Editing an antibody Fv against a Bacteroidales OmpH family protein

The target is an OmpH family outer membrane protein from Bacteroidales: MKNTLKLFALVAFMFAAFATSAQTAKPIKLGHLDVQKVMTSMPEFKKAQDDLAAKEQEIRKELTAMHENYQKLMQEYQANAKTLTELSRTAKEQEIQGLAERIQNFQQLAQEQMAKTQEDLLAPIITKIQNAVQAVGKEGGFTYIFAATPNFGQGALLYTADNSEDVLPLVKKKLGIQ

The starting Fv, with each chain numbered sequentially, is: VH: QVQLKQSDAELVKPGASVKISCKASGYNLYGHPTHWVKQKPEQGLDWIGYIKQYDDEIKYNEKFKDKVTLTADKSSSTASMHLNSLTSEDSAVYFCKRPGFLGDYWGQGTTLTVSS VL: DILMTQSHKFMSTSVGDRVSITCKASQDVKFLLAWYQQKPGRSPKVLIYSAIVRNTGVPDRFTGSGSGTDFTLTISNVQSEDLTDYFCQQGDEDRQTFGVGTKLELK

Structure prediction before any mutation:
């Protein structure tokens, strides 16, 4: 009875030791990906560019019309100011000032709307890439896949050795693009 | 908020070639052209040309056409300007810029010194 | 090419004054006109675009006006930091041309 309890404790201790030894690190498989290179090759990116451009054109038409109205008011004022009564001149000046303020405010709102629109158009594309990278990582047994940029220090990676795998072909295949 | 980062200052010998690069920060969808501008000390700005990054449209100011070649890397949002057969007249600060009705974005400038 | 003419290469002023810098285009550029400030050794900073629209962060003492061929940048209540160079630029998204600049200096 005493020896069997000591044997169970020894065996439990040996299993704990084996478990620790058996968890020696697997070989680390590292990959890297230029996310922008994937993104710019996706049909969704071209569609998003076209949608953003259409939005910009819509806003530009409206802003151009406001500027043309401002130019018209300024030309009329410059031609007629000396013949207007002081009250009429003041009213015209206030009308011109009000339009300039509306143009200023519209342009600020347009900048905000364009930034928001770009974020909304990019979000599903980024998500789709993230999901593809996660699937490639899992299926290929990667420990890490790092974001790489081929540019002046604007990324997580400053150097990649030849034994780090460029997963671009795998991610493109997962996304169904060439 | 878009930022344009240009390559570092260059000191080069006459007759050499140089490449000045300009990268837009972040991921973005804008197809606006990247313009290049030359500024010599105490002088105005000279427009060199533009390149549209995604459709390969390029236009040059004719005074720079034989001096400059513009390229773009669609996958990196990087535009580049190659200057050849450098002389002292090419010593200047070179800027990239992206115009837009929503505001202009300028690079920090790249100083090119062609020393004898 | 559209020639942009700034009639004064230098202008003298005092802190607190109102100054107007002019720019004339050789042909109608409608409202497609920008004003830049440039300090020595720095990149140009856009103050005004579309002739009249202040860029974000630009103090309201800077005002753009004009259309067509005649444009004015007005600086009210001039500050010491305003004593630098100012350029106009015409341009759509194609060819751009610049004025030679006006240096604003202390009287």
């Amino acid at each position: 009875m005493k020896n069997t309890l000591k044997l169970f404790a020894l065996v439990a201790f040996m299993f704990a030791a084996f478990a620790t030894s058996a968890q020696t690190a697997k070989p680390i498989k590292l990959g890297h990906l230029d996310v922008q290179k994937v993104m710019t090759s996706m049909p969704e990116f071209k569609k998003a560019q076209d949608d953003l451009a259409a939005k910009e054109q819509e806003i530009r038409k409206e802003l151009t019309a406001m500027h043309e109205n401002y130019q018209k008011l300024m030309q009329e004022y410059q031609a007629n100011a000396k013949t207007l009564t002081e009250l009429s001149r003041t009213a015209k000046e206030q009308e011109i000032q009000g339009l300039a303020e509306r143009i200023q405010n519209f342009q600020q709102l347009a900048q905000e709307q364009m930034a928001k629109t770009q974020e909304d158009l990019l979000a599903p594309i980024i998500t789709k890439i993230q999901n593809a990278v996660q699937a490639v990582g899992k299926e290929g047994g990667f420990t890490y896949i790092f974001a790489a940029t081929p540019n002046f220090g604007q990324g997580a990676l400053l150097y990649t050795a030849d034994n780090s795998e460029d997963v671009l072909p795998l991610v493109k295949k997962k996304l169904g693009i060439q | 908020q878009v930022q344009l980062k240009q390559s570092d200052a260059e000191l080069v010998k006459p007759g050499a070639s140089v490449k000045i690069s300009c990268k837009a920060s972040g991921y973005n969808l804008y197809g606006h052209p990247t313009h290049w501008v030359k500024q010599k000390p105490e002088q105005g700005l000279d427009w060199i040309g533009y390149i549209k990054q995604y459709d390969d449209e390029i236009k040059y100011n004719e005074k720079f056409k034989d001096k400059v070649t513009l390229t773009a890397d669609k996958s990196s949002s990087t535009a580049s300007m190659h200057l050849n057969s450098l002389t002292s007249e090419d010593s200047a600060v070179y800027f990239c810029k992206r115009p837009g009705f929503l505001g202009d974005y300028w690079g920090q400038g790249t100083t090119l010194t062609v020393s004898s | 090419d559209i020639l942009m003419t700034q009639s004064h290469k230098f202008m003298s002023t005092s802190v607190g004054d109102r100054v107007s810098i002019t720019c004339k285009a050789s042909q109608d550029v409608k409202f497609l006109l920008a004003w830049y400030q440039q300090k020595p050794g720095r990149s140009p900073k856009v103050l005004i675009y579309s002739a009249i629209v202040r860029n974000t962060g630009v103090p309201d003492r800077f005002t753009g006006s004009g259309s067509g061929t005649d444009f004015t940048l007005t600086i009210s209540n001039v500050q010491s930091e305003d004593l630098t160079d100012y350029f106009c630029q015409q341009g759509d998204e194609d060819r751009q041309t610049f004025g030679v600049g006006t240096k604003l200096e202390l009287k």

All structures and binding effects here are model predictions, and experiments might show something different.

Grafting heavy-chain N28->F and G31->L onto the starting Fv improves its predicted grip. N28 only grazed the target's F45, Q118 and L122, whereas the phenylalanine rests against F45 and L122. L31 reaches target Q49 and L52, where glycine offered no side chain. Heavy-chain L29 gives up some contacts, but covering this partly hydrophobic helical surface probably outweighs that. Both edits are kept, making this design the reference.

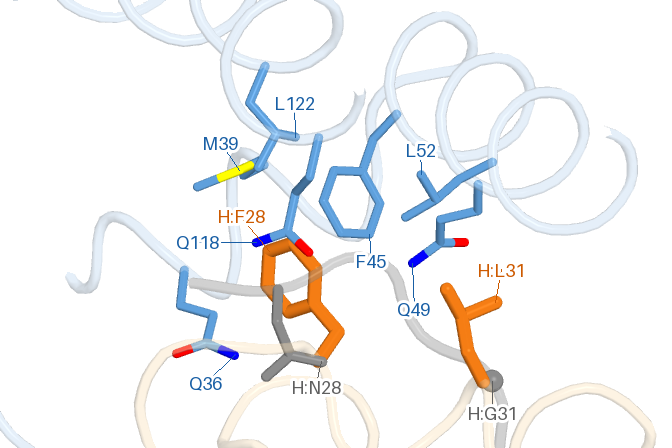
Heavy-chain N28->F and G31->L near target F45, Q49, L52 and L122, with old side chains gray, new ones orange and target residues blue. In every panel, a dashed line is a polar contact in that particular model; only those that persist from model to model count as bonds in the text.

Should the binder also carry heavy-chain Y30->F and light-chain Y49->R, its affinity is expected to rise. The contacts hardly explain this. Y30 lay against target F45 and hydrogen-bonded to Q49, while F30 makes no lasting contact. Light-chain R49 only brushes target Q107 and Q111, which the tyrosine engaged. Heavy-chain Y27 does gain target F45, so the loop may settle better. Both edits pass into the reference.

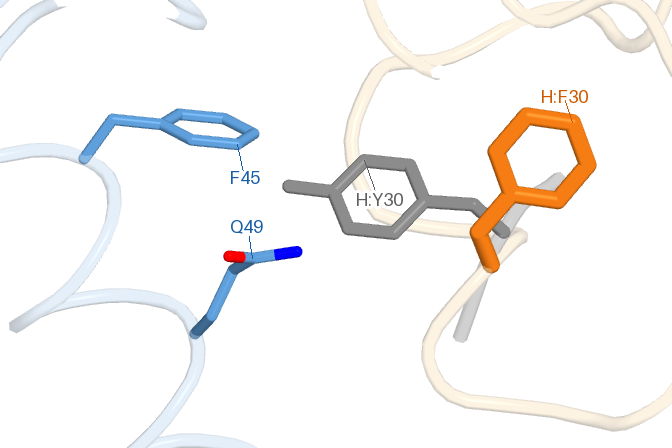
Heavy-chain Y30->F beside target F45 and Q49.

With heavy-chain F101->I and light-chain I52->V, predicted affinity sinks far below the reference. I101 still meets target E56, R60 and L63, but loses I59 and the backbone hydrogen bond to Q107. Light-chain I52 nestled among target H67, Y70, A100 and I103, and valine barely reaches H67. Both replacements are hydrophobic but smaller, suggesting that reach and shape matter.

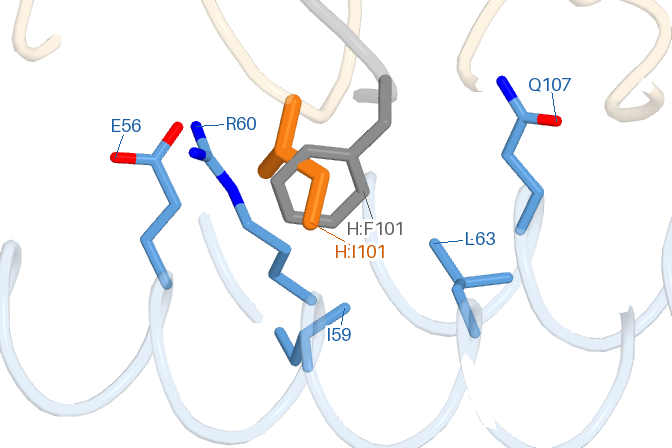
Heavy-chain F101->I among target E56, I59, R60, L63 and Q107.

The binder is next altered by two reversions, heavy-chain F28->N and light-chain R49->Y. Its modelled grip is thereby greatly loosened. In the reference, F28 lies among target F45, A48, Q49, L52, Q118 and L122. Asparagine trades that patch for a hydrogen bond to Q36, and the pose shifts. Light-chain Y49 regains target Q107, so the missing phenylalanine seems the likelier cause.

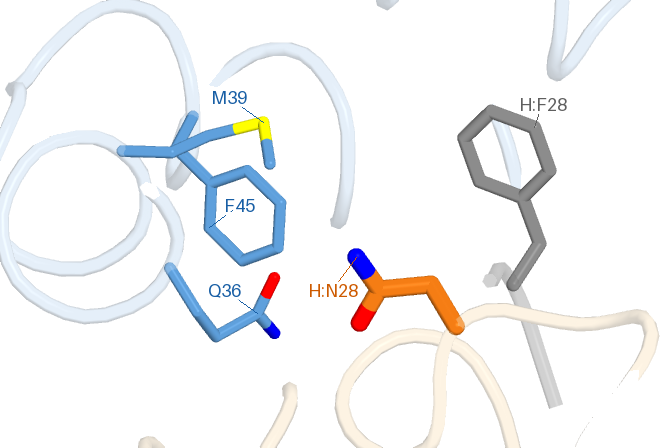
Heavy-chain F28->N near target Q36, M39 and F45, with the old binder laid onto the new pose.

With light-chain I52->N and D92->S, the predicted grip is far looser than before. The complex cannot be placed with confidence, so the new contacts are unknown. Asparagine puts a polar amide where isoleucine met target Y70, A100 and I103, and serine removes the charge that paired with target R60. Either could be costly.

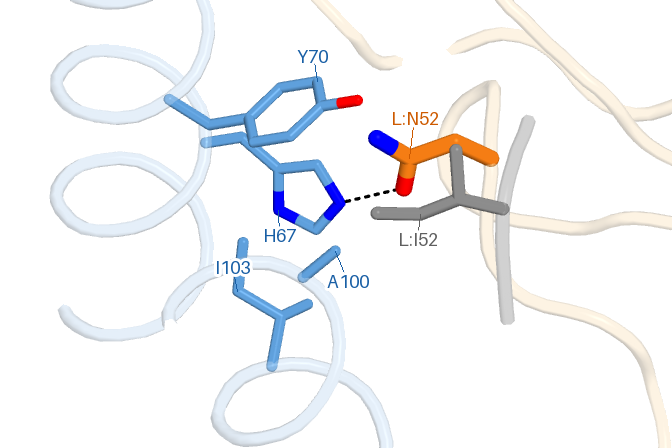
Light-chain I52->N with target H67, Y70, A100 and I103.

Grafting heavy-chain Y54->N and L102->Y onto the reference loosens its computed grip. Y54 lay along target Q49 and A53 and hydrogen-bonded to D50, while the shorter asparagine just skims Q49. Y102 keeps target A110 and Q111 and adds M114, but loses leucine's backbone hydrogen bond to Q111. The added bulk apparently does not repay these losses.

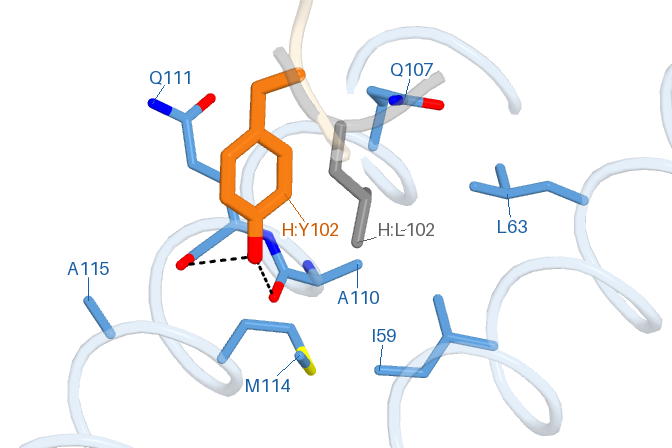
Heavy-chain L102->Y beside target A110, Q111 and M114.

Should the binder carry heavy-chain F28->W and light-chain V53->P, its affinity is predicted to fall steeply. Tryptophan holds none of phenylalanine's contacts, perhaps because the double ring does not fit between target F45, L52 and L122. Light-chain P53 adds target I103 and Q104 to valine's contact with Q107, though proline also constrains the loop.

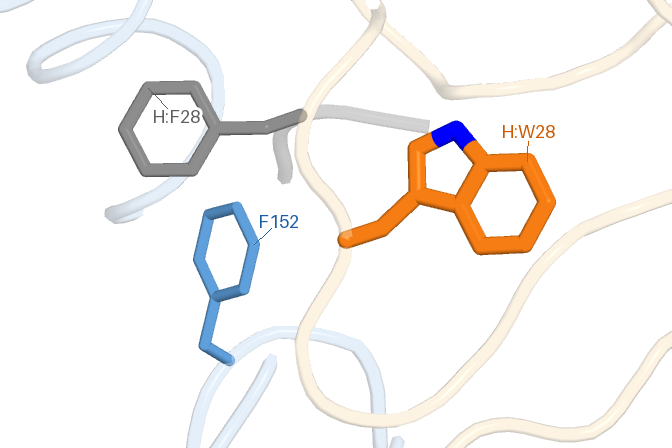
Heavy-chain F28->W and target F152, with the old binder laid onto the new pose.

The predicted affinity of the heavy-chain Y27->N and Y54->R design stays about level with the reference. Y27 covered target Q36, M39, F45 and L122, while asparagine only grazes Q118. R54 keeps target Q49 and turns the hydrogen bond to D50 into a salt bridge. That charge pairing may offset the lost ring, but the reference stays as it is.

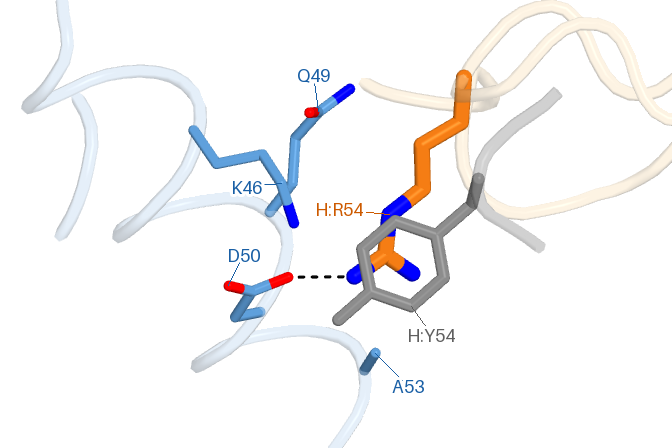
Heavy-chain Y54->R near target K46, Q49, D50 and A53.

The binder is altered by heavy-chain Y54->K and light-chain V53->T. Its predicted grip is thereby loosened. Unlike arginine, lysine scarcely reaches target D50 and does not hold Q49, so positive charge alone seems insufficient. Light-chain T53 keeps valine's contact with target Q107, although the neighbouring light-chain I52 loses target I103.

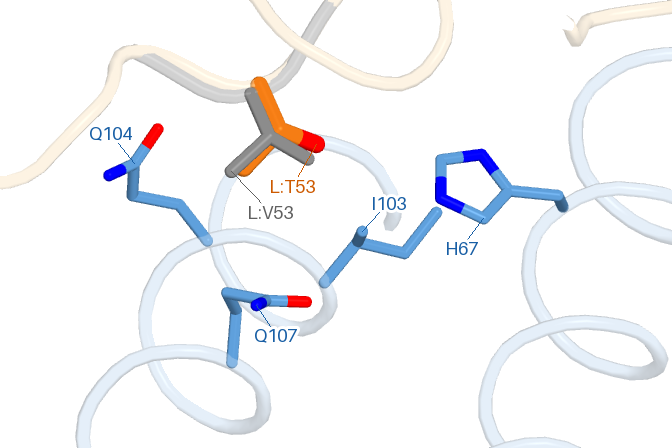
Light-chain V53->T near target I103, Q104 and Q107.

With heavy-chain L31->M and Y54->V, the modelled grip is looser than before. Methionine keeps target L52 and exchanges Q49 for A53, a modest change. Valine, short and unable to hydrogen-bond through its side chain, loses all of Y54's contacts with target Q49, D50 and A53. That looks like the greater cost.

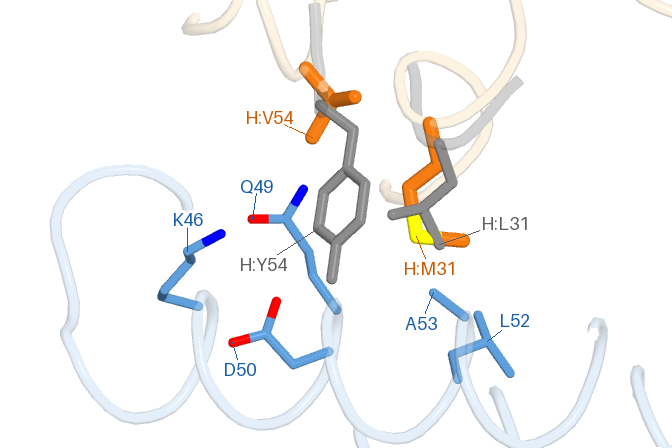
Heavy-chain L31->M and Y54->V facing target Q49, D50, L52 and A53.

Grafting heavy-chain F28->L and L102->I onto the reference weakens its predicted hold. Of the phenylalanine's broad patch, leucine retains only target Q118. I102 still touches target Q111 but loses A110 and the backbone hydrogen bond, while heavy-chain F101 slips from target E56 and I59. Isoleucine branches closer to the backbone, which may disturb this loop.

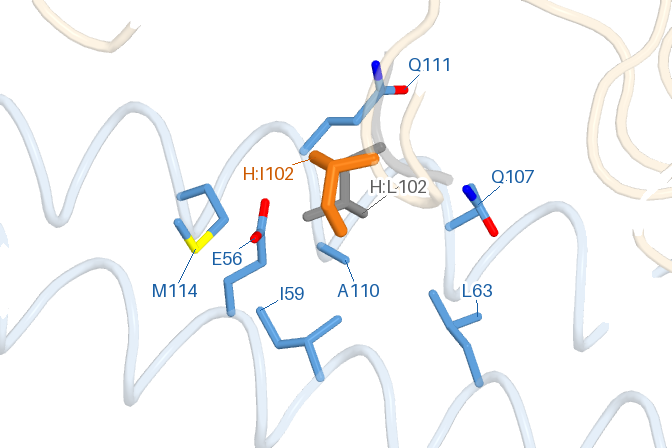
Heavy-chain L102->I near target A110, Q111 and M114.

Should the binder carry heavy-chain Y27->N and F101->Y, its computed affinity drops sharply. N27 again only brushes target Q118. Y101 leaves the site formed by target E56, I59, R60 and L63 for M114 and a backbone hydrogen bond to Q111. The added hydroxyl may be unwelcome near I59 and L63, although N27 also lacks the R54 partner it had earlier.

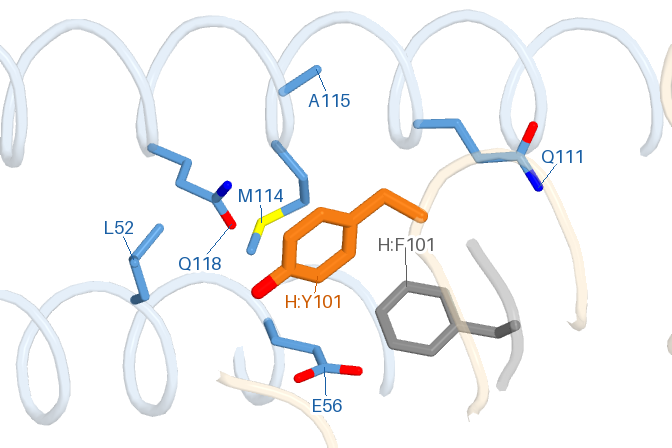
Heavy-chain F101->Y near target E56, Q111 and M114, with the old binder laid onto the new pose.

With heavy-chain Y54->L and light-chain R54->E, predicted affinity sinks well below the reference. The leucine merely grazes target Q49 and has no polar group for D50. Light-chain E54 loses arginine's backbone hydrogen bond to target Q104. Since that bond involved the backbone, any effect of reversing the charge may be indirect.

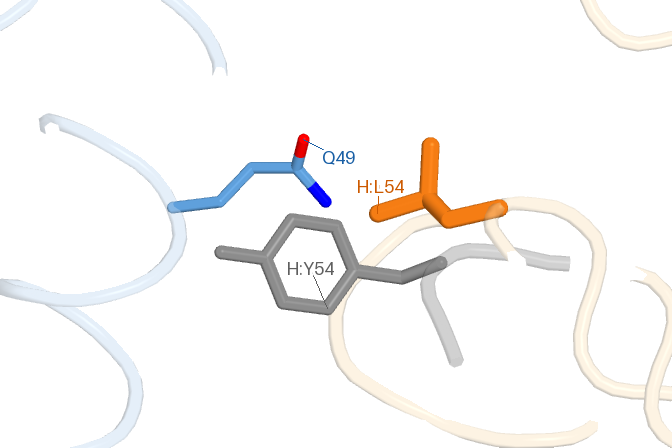
Heavy-chain Y54->L beside target Q49, with the old binder laid onto the new pose.

The binder is altered by heavy-chain L31->Y and light-chain I52->T. Its expected grip is thereby much loosened. Y31 gives up target L52 but reaches A53 and hydrogen-bonds to Q49 and E56, while heavy-chain Y27 and F28 both lose target F45. Light-chain T52, smaller and more polar than isoleucine, only skims target Y70 and Q104. The new hydrogen bonds seem a poor exchange for the lost hydrophobic packing.

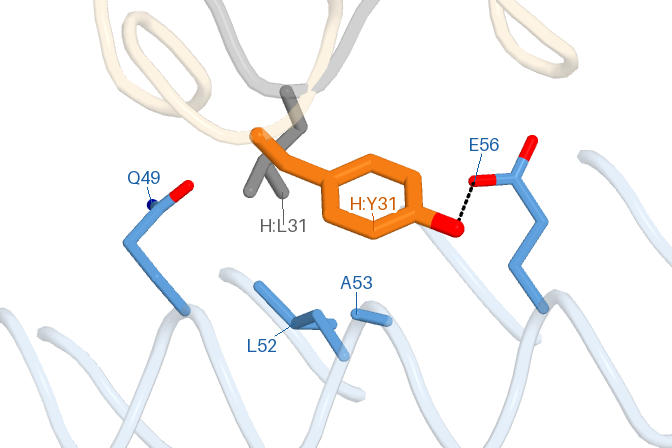
Heavy-chain L31->Y among target Q49, L52, A53 and E56.

With heavy-chain L31->Y and L102->I, the predicted grip is looser than before. Y31 touches target L52 and A53 and again hydrogen-bonds to E56, but heavy-chain Y27 loses target Q36, M39 and F45. I102 trades target A110 and Q111 for M114. The decline is milder than when Y31 accompanied light-chain T52, which suggests that light-chain I52 matters.

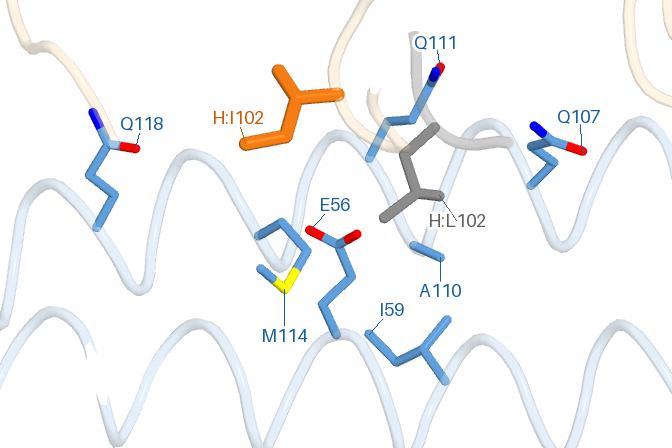
Heavy-chain L102->I near target A110, Q111 and M114.

Grafting heavy-chain Y27->I and light-chain E93->D onto the reference loosens its modelled grip. Isoleucine keeps target M39 and F45 but lacks tyrosine's reach to Q36 and L122, and heavy-chain F28 also loses F45. Light-chain D93 preserves the salt bridge to target R60, so the thinner packing is the more plausible explanation.

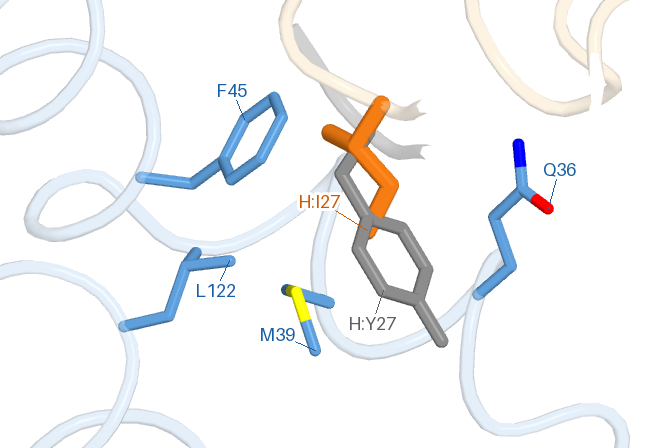
Heavy-chain Y27->I among target Q36, M39, F45 and L122.

Should the binder carry heavy-chain H32->P and Y54->W, its affinity is expected to fall. Proline loses histidine's hydrogen bond to target E56 and may reshape the loop. W54 keeps target Q49 but leaves D50 and A53 for T40 and F45. Heavy-chain Y27 and F28 both lose F45, so the larger ring may displace useful contacts.

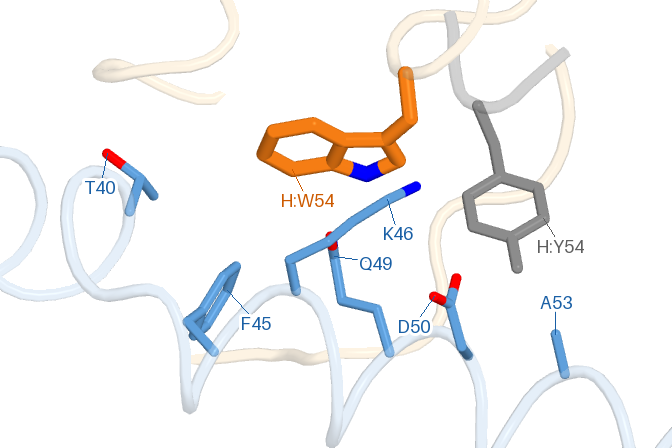
Heavy-chain Y54->W near target T40, F45, Q49 and D50.

The best design overall is the second, which carries heavy-chain N28->F, Y30->F and G31->L with light-chain Y49->R. It is predicted to bind far better than the start, with a confidently modelled interface.

Its sequence is: VH: QVQLKQSDAELVKPGASVKISCKASGYFLFLHPTHWVKQKPEQGLDWIGYIKQYDDEIKYNEKFKDKVTLTADKSSSTASMHLNSLTSEDSAVYFCKRPGFLGDYWGQGTTLTVSS VL: DILMTQSHKFMSTSVGDRVSITCKASQDVKFLLAWYQQKPGRSPKVLIRSAIVRNTGVPDRFTGSGSGTDFTLTISNVQSEDLTDYFCQQGDEDRQTFGVGTKLELK

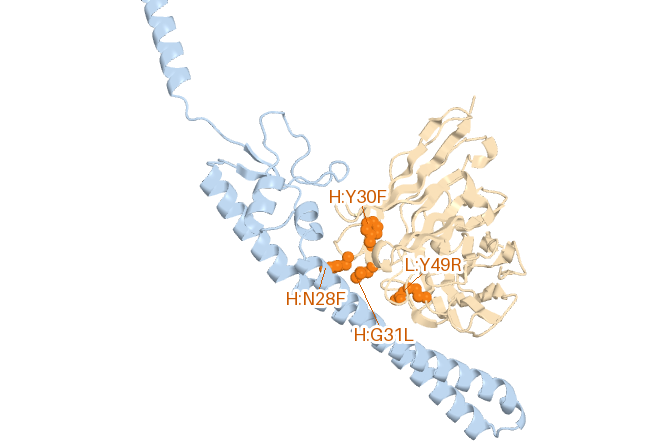
The whole final complex, with the target pale blue, the binder pale orange and side chains that differ from the start as orange spheres.

Because the edits came in pairs, the preferences at single positions remain inferences. The predictions favor well-fitted hydrophobic side chains at three sites. Heavy-chain F28, flanked by Y27 and L31, covers the target's F45, L52 and L122. Heavy-chain F101 sits against target I59 and L63, with L102 beside A110 and Q111. Light-chain I52 fills the site at target H67, Y70, A100 and I103. Heavy-chain F30 and light-chain R49 belong to the favored design too, though neither makes firm contact.

Around these sites, the predictions favor polar partners for the target's charges: heavy-chain H32 for E56, acidic light-chain residues 92 and 93 for R60, and tyrosine or possibly arginine at heavy-chain 54, long enough to lie along target Q49 and bond to D50. They argue against shrinking, enlarging or adding polarity to heavy-chain F28 and F101, against smaller or more polar residues at light-chain 52, and against gaining contacts elsewhere at the expense of the packing around target F45.